Mutating a minibinder against acylphosphatase

Our target is acylphosphatase from Pasteurellaceae, with this sequence: MKVKKFAVYGRVQGVGFRYFTWKEACKIGLTGWVKNLSDGSVLVIAKGSEEQLTQLYQWLQRGSPSAEVKQVIMEDYPDNESFHDFSVRRT

We start from a minibinder of 66 residues: ESERERAIRFVRREVIRLYKELPSPELKRNLLRFMEVLINDPNPTYKSVEIGLLDFSKEEVKRYNQ

Modelled complex:
């Protein structure tokens, strides 16, 4: 199990991105959370297998139907938080 | 009335309210597109509807309103 951070850039706020990310993460079986950041990006923290995290990374390249994703940066993230589900955090 | 029907009625009511409050045509358009997603959900819950409408809430839109 690994924890990754995904920074998602583009036209990605106000387009339901967090809802679709939540649904996709649950479908894959990931835990973690998704949040809108003040710079207009979306931040995803997810815990799972490398295969599960790769699936999420690939999905985030397209994102929600109305989103225009320009870039997704995936990085290692410290595994020091307990995750019991996948959640949506308010801005 | 089933749980699905209650959830769908809740979505429509909230969409009407939010539509009137949104500041831009783009946000209004995105809200209507998203309403279709929520009413076509095979297993809607109040939680999934709340999550779905979060981007259009007054608190979130204040930060997005530029």
């Amino acid at each position: 199990m690994k924890v990754k951070k995904f920074a998602v850039y583009g036209r990605v706020q106000g387009v339901g991105f967090r809802y679709f990310t939540w649904k996709e993460a649950c479908k894959i079986g990931l835990t973690g959370w998704v949040k809108n950041l003040s710079d207009g990006s979306v931040l995803v923290i997810a815990k799972g297998s490398e295969e599960q995290l790769t699936q999420l990374y690939q999905w985030l390249q397209r994102g929600s139907p109305s989103a225009e994703v320009k870039q997704v940066i995936m990085e290692d993230y410290p595994d020091n938080e307990s995750f019991h589900d996948f959640s949506v955090r308010r801005t | 009335e089933s749980e699905r029907e209650r959830a769908i009625r809740f979505v429509r009511r909230e969409v009407i309210r939010l539509y009137k409050e949104l500041p831009s045509p783009e946000l209004k358009r995105n809200l209507l597109r998203f309403m279709e997603v929520l009413i076509n959900d095979p297993n809607p819950t109040y939680k999934s509807v709340e999550i779905g409408l979060l981007d259009f809430s007054k608190e979130e839109v204040k930060r997005y309103n530029q």

Every structure and binding outcome here is a prediction from a modelled complex, not a measurement.

When Asp41→Glu is introduced into the binder, the predicted complex with the target is about as tight as before. Asp41 sits in a loop and forms a salt bridge with the target's Lys23. Glutamate, one carbon longer, keeps that bridge and adds a hydrogen bond to the target's Tyr19, while the binder's Tyr64 gains one to the backbone of target Gly14. The extra bonds bring no clear benefit, so the starting design remains our running best.

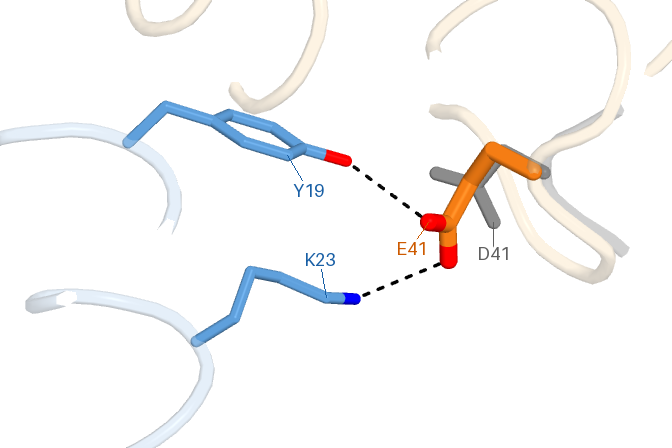
Binder Asp41→Glu beside target Tyr19 and Lys23, with the old side chain in gray, the new one in orange and the target's residues in blue. Each close-up shows one of several predicted models, with close polar atoms joined by dashes; the text goes by what most predictions agree on, which may be fewer bonds.

Against the target, the Ser57→Asp mutant is predicted to perform better than the running best. This loop serine has no lasting contact with the target, and the aspartate only grazes the target's Arg90. A negative charge near an arginine may supply some attraction even without a salt bridge, though so light a contact cannot establish that. We carry Asp57 forward.

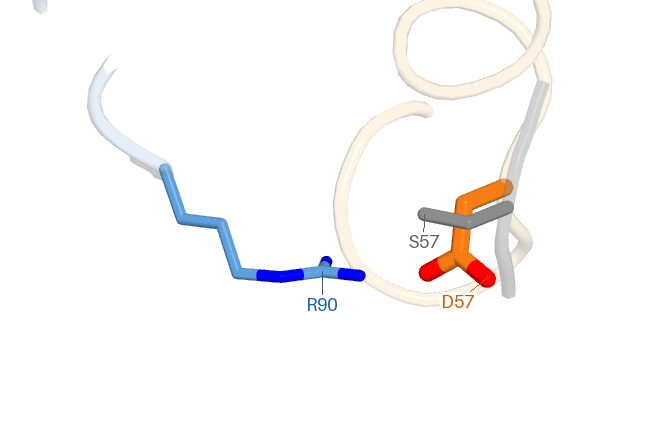
Binder Ser57→Asp with the target's Arg90.

Versus the running best, Arg33→Thr with Phe56→Val is predicted to bind far worse. Beforehand, Arg33 in the binder's second helix brushes the target's Ser66, and Phe56 in the third helix rests against the target's Gly14. Afterwards, the binder cannot be placed reliably on the target. Both new residues branch close to the backbone, which helices tend to dislike, so the fold may suffer, but we cannot separate the two mutations. We keep neither.

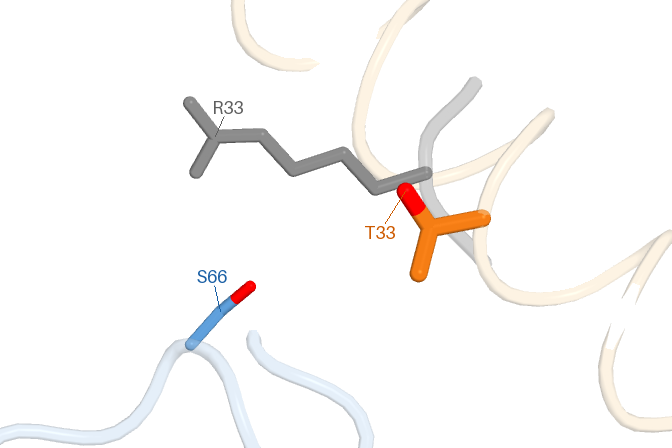
Binder Arg33→Thr with the target's Ser66.

Carrying Arg33→Tyr and Tyr64→Asn, the binder is expected to bind much like the running best. Tyr33 stays on the fringe, as the arginine does, skimming the target's Pro65 and Ser66. In the binder's fourth helix, Tyr64 lies against target Gln13, Leu37, Ser38 and Thr91 and hydrogen-bonds to Thr91, whereas the smaller asparagine only just reaches Gln13. The binder's Asp55 also loses a hydrogen bond to the backbone of target Phe17. Those contacts may be dispensable, or one mutation may offset the other. The running best stands.

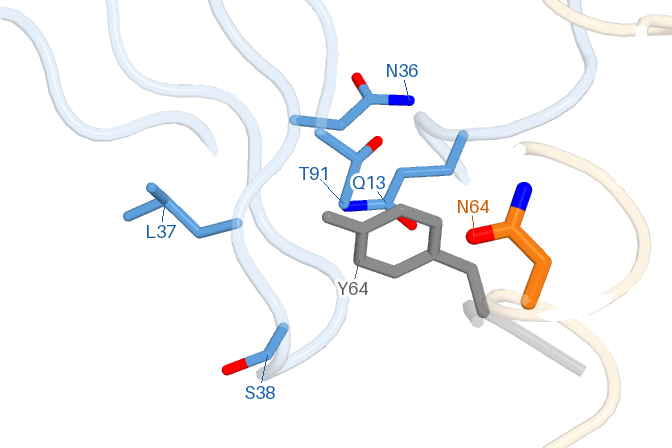
Binder Tyr64→Asn among target Gln13, Asn36, Leu37, Ser38 and Thr91.

Following Tyr64→Asn alone, the modelled complex shows essentially unchanged binding. Here the asparagine keeps the hydrogen bond to the target's Thr91 but gives up the ring's packing. With no second mutation to compensate, we can infer that this broad aromatic contact contributes less than its size suggests. As nothing is gained, Tyr64 stays.

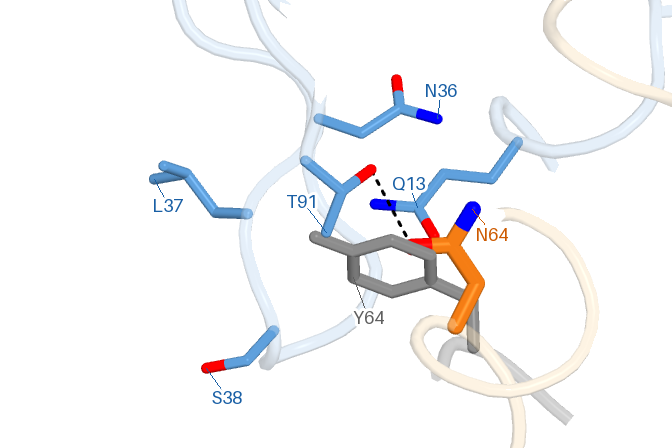
Binder Tyr64→Asn, shown with target Gln13, Leu37, Ser38 and Thr91.

In simulations of the complex, the Arg63→Asn mutant is predicted to bind more favorably than the running best. Arg63, in the fourth helix, leans on Thr91, the last residue of the target chain, and the shorter asparagine hardly meets it. The contacts therefore don't explain the gain. One possibility is that shedding a positive charge helps the binder approach a surface bearing the target's Arg18 and Arg90. Asn63 joins Asp57 in the running best.

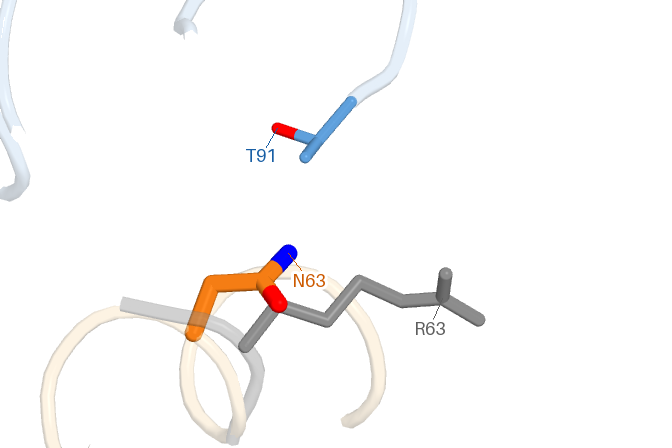
Binder Arg63→Asn next to the target's Thr91.

When Arg33→Met and Tyr64→Phe are introduced together, the predicted complex is weaker. Methionine makes the same glancing contact with target Ser66 as arginine. Phenylalanine, lacking the tyrosine hydroxyl, stays against the target's Gln13 but leaves Gly14, and the binder's Glu60 picks up a contact with target Arg90. These small shifts don't clearly account for the loss, and either mutation could be responsible. We drop both.

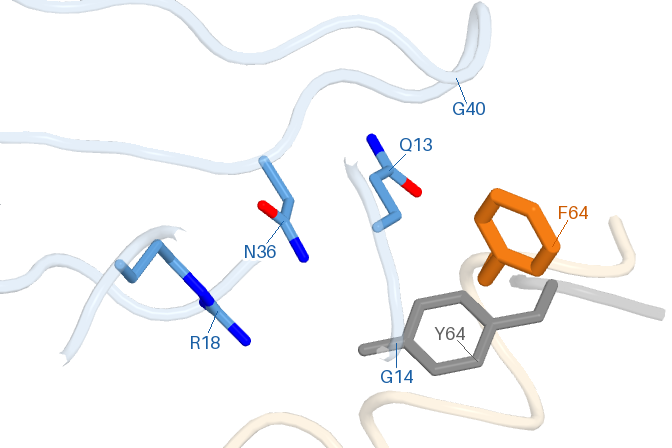
Binder Tyr64→Phe with target Gln13, Gly14, Arg18, Asn36 and Gly40.

Against the target, the mutant with Leu54→Ser and Asp55→Lys is computed to perform far worse than the running best. These are neighbors in the third helix. Leu54 lies along the target's Arg18 and Arg90. Asp55 nestles against target Gly14 and Gly16, hydrogen-bonds to the backbone of Val15 and Gly16, and forms a salt bridge with Arg18. The mutant yields no trustworthy bound arrangement. Plausibly, serine offers too little nonpolar surface and lysine is repelled by Arg18, but their shares are unknown, and neither is kept.

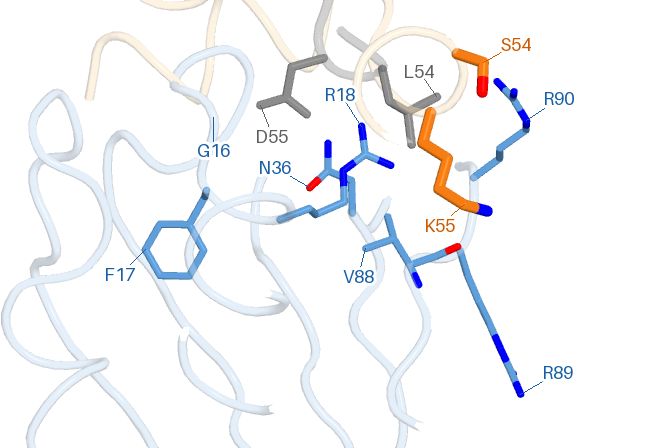
Binder Leu54→Ser and Asp55→Lys, laid onto the earlier design's pose, with target Gly16, Phe17, Arg18 and Arg90.

Versus the running best, Ser2→Asn with Leu54→Ala is expected to bind worse. Position 2, in a loop at the binder's start, makes no persistent target contact with either side chain. At position 54, alanine scarcely reaches the target's Arg18 and Arg90, which leucine covers. Elsewhere, binder Asp41 and Asp55 gain hydrogen bonds to target Tyr19 and Asn36, respectively, and binder Asp57 gains a salt bridge with Arg90, yet these don't make up the difference. Lost leucine packing is the likelier cause, although it is not tested alone. We set both mutations aside.

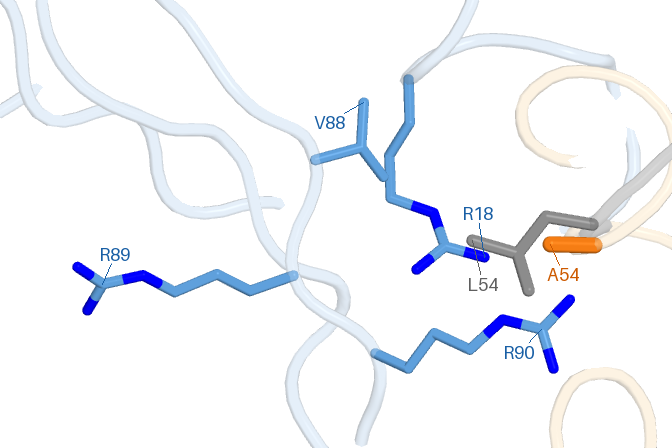
Binder Leu54→Ala facing target Arg18, Val88, Arg89 and Arg90.

Carrying Asp55→Trp and Glu60→Tyr, the binder is predicted to bind far worse than the running best. Both original residues form salt bridges with the target's Arg18, and Glu60, in the fourth helix, also hydrogen-bonds to the backbone and side chain of target Thr91. With two bulky, neutral rings in their place, the model finds no convincing way to seat the binder. Lost charge pairing and crowding are both reasonable suspects. The two acids stay.

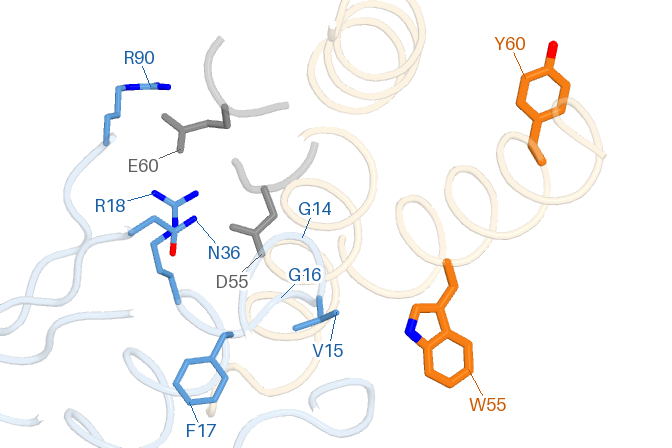
Binder Asp55→Trp and Glu60→Tyr, superimposed on the earlier design's pose, with target Gly14, Val15, Gly16, Arg18 and Arg90.

Following Asp55→Ser, the complex is predicted to show severely impaired binding. Serine makes only faint contact with the target's Gly14, Gly16, Phe17 and Arg18, and the aspartate's backbone hydrogen bonds and salt bridge are gone. This is a single mutation to a small residue, so crowding is an unlikely explanation. It points to the carboxylate itself, which can accept hydrogen bonds from backbone NH groups while pairing with an arginine. We retain Asp55.

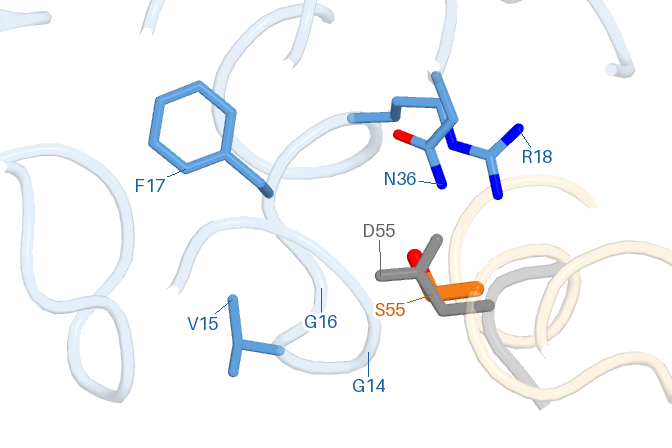
Binder Asp55→Ser beside the target's Gly14 through Arg18 and Asn36.

In simulations of the complex, the Ser48→Met mutant is computed to bind far less favorably than the running best. Ser48, in the third helix, sits against the target's Trp22, and with methionine there the binder's position becomes uncertain. A greasy side chain often suits a tryptophan, but it needs room, and this helix may lie too close to provide it. Serine remains.

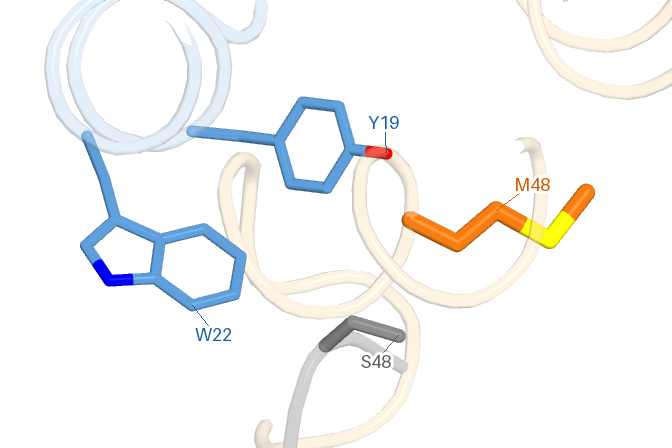
Binder Ser48→Met, laid onto the earlier design's pose, with target Tyr19 and Trp22.

When Phe56→Pro is introduced, the complex is predicted to be much weaker. In the running best, Phe56 only brushes the target's Gly14, so there is little direct contact to lose, yet the mutant has no dependable placement. Proline lacks the backbone NH that a helix uses for hydrogen bonding, and it may distort the third helix right beside Asp55. Losing the ring could also matter to the binder's own fold, which would fit the earlier mutant containing Val56. We keep phenylalanine.

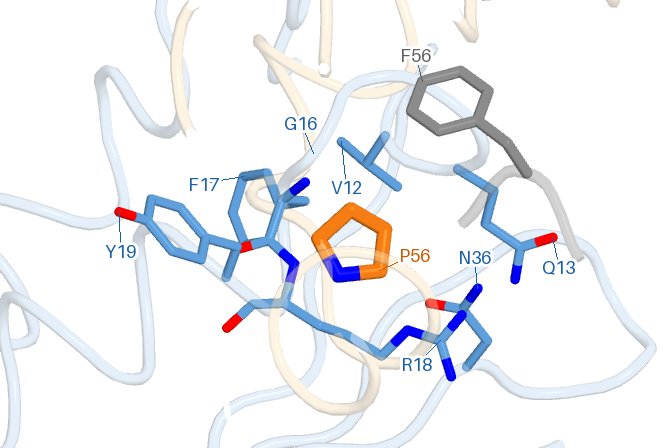
Binder Phe56→Pro, overlaid on the earlier design's pose, with target Gln13, Gly16, Phe17, Arg18 and Tyr19.

Against the target, the Asp55→Phe mutant is expected to perform far worse than the running best. The model cannot settle on a bound structure, so we have no new contacts to inspect. Chemically, a phenyl ring can replace neither the aspartate's hydrogen bonds to target Val15 and Gly16 nor its bridge to Arg18, and nonpolar bulk appears to be no substitute. The mutation is discarded.

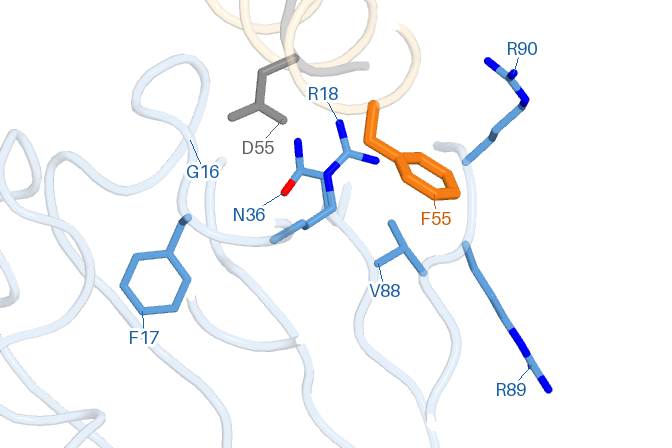
Binder Asp55→Phe, placed in the earlier design's pose, with target Gly16, Phe17, Arg18, Asn36 and Arg90.

Versus the running best, Asp55→His is computed to bind far worse. Histidine can form hydrogen bonds, but it is larger than aspartate and brings no negative charge to the target's Arg18, and again no reliable complex emerges. Taken with serine, this suggests that polarity alone does not satisfy the site. The running best is unchanged.

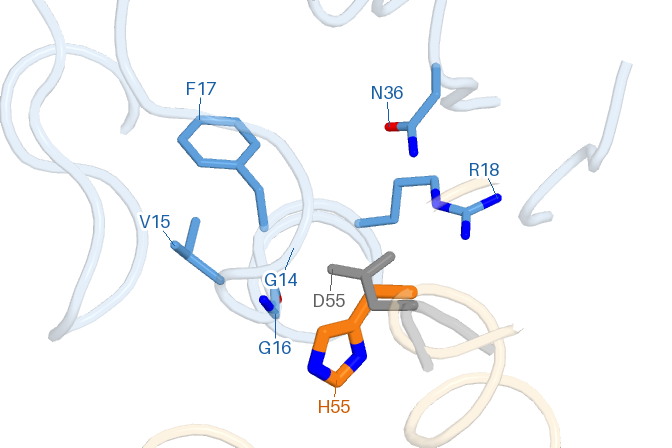
Binder Asp55→His with the target's Gly14 through Arg18 and Asn36.

Carrying Phe34→Met and Met35→Lys, the binder is predicted to bind far better than the running best. Both positions are in the second helix. Phe34 presses against the target's Gly16, Tyr19 and Phe20, and Met34 keeps the two aromatic partners while leaving Gly16. Position 35 has no sustained target contact before or after. A flexible methionine may fit those rings more comfortably than a rigid phenylalanine, and lysine may benefit the binder's own helix. The contacts alone don't explain so large a gain, and the credit belongs to the pair. We carry both forward.

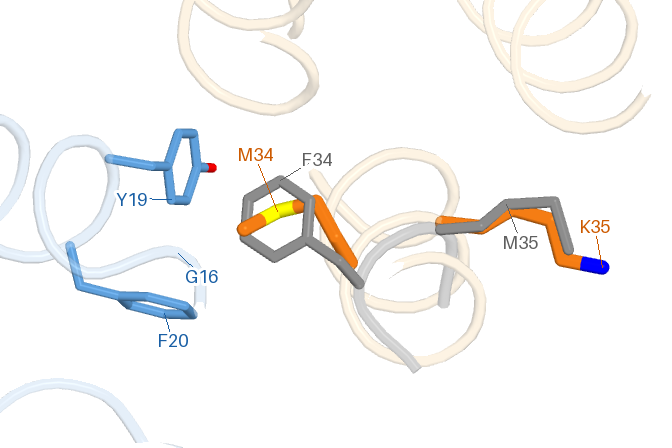
Binder Phe34→Met and Met35→Lys with target Gly16, Tyr19 and Phe20.

Following Asp55→Tyr and Glu60→Tyr, the modelled complex shows greatly impaired binding. Tyr55 rests on the target's Gln13 and Gly14 without the aspartate's backbone hydrogen bonds, and Tyr60 has no stable hold on the target. Both salt bridges to target Arg18 disappear, as do the bonds to Thr91. Further away, binder Leu27, Met34 and Tyr64 lose their packing against target Gly14, Phe20 and Gln13, respectively, suggesting that the binder shifts as a whole. Neither mutation is kept.

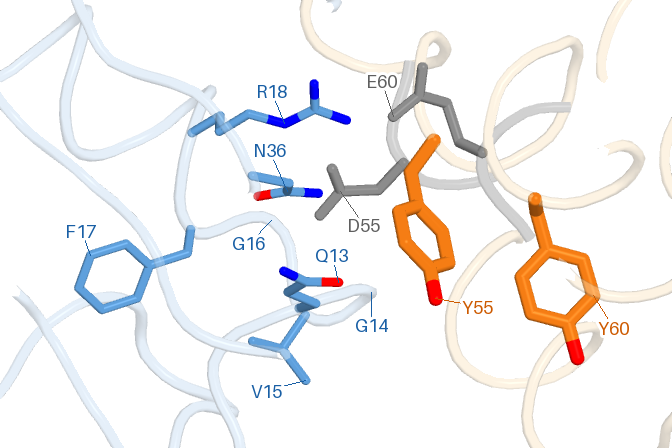
Binder Asp55→Tyr and Glu60→Tyr with the target's Gln13 through Arg18 and Asn36.

The best design overall thus combines Phe34→Met, Met35→Lys, Ser57→Asp and Arg63→Asn. Its interface is modelled with confidence, and it is predicted to bind far better than the starting design.

Here is its sequence: ESERERAIRFVRREVIRLYKELPSPELKRNLLRMKEVLINDPNPTYKSVEIGLLDFDKEEVKNYNQ

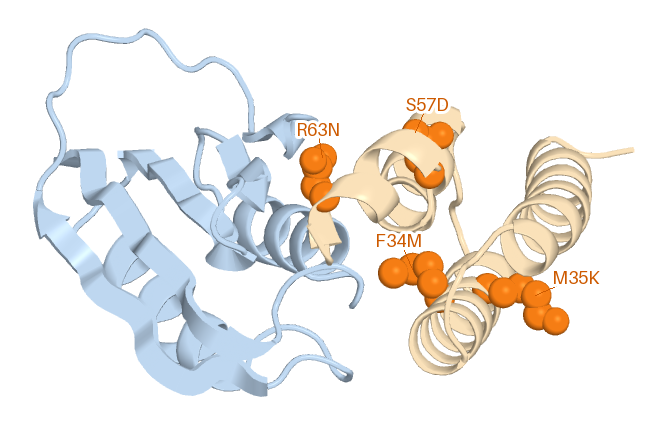
The whole final complex, with the target in pale blue, the binder in pale orange and the side chains that differ from the start as orange spheres.

So what does this target want from a binder? Above all, the predictions favor aspartate at binder position 55, meeting the target's Val15 and Gly16 backbone and its Arg18. They also favor keeping a leucine at 54 to lie along the target's arginines and a glutamate at 60 to engage Arg18 and Thr91, though both are changed only alongside other mutations. Nearby, they prefer aspartate at 57 and asparagine at 63, consistent with an arginine-rich surface welcoming a more negative partner.

Against the target's Tyr19, Phe20 and Trp22, the predictions favor methionine at binder position 34, accompanied by lysine at 35, and a small serine at 48. The binder's Val37, Leu38 and Ile51 add nonpolar packing there, while its Glu26 and Asn30 make polar contacts with target Arg11 and Gly14, respectively, although no mutant tests these positions. The predictions argue against replacing Asp55, lengthening position 48 to methionine, putting proline at 56 and, probably, shrinking Leu54. They also caution against choosing a side chain merely because it adds contacts.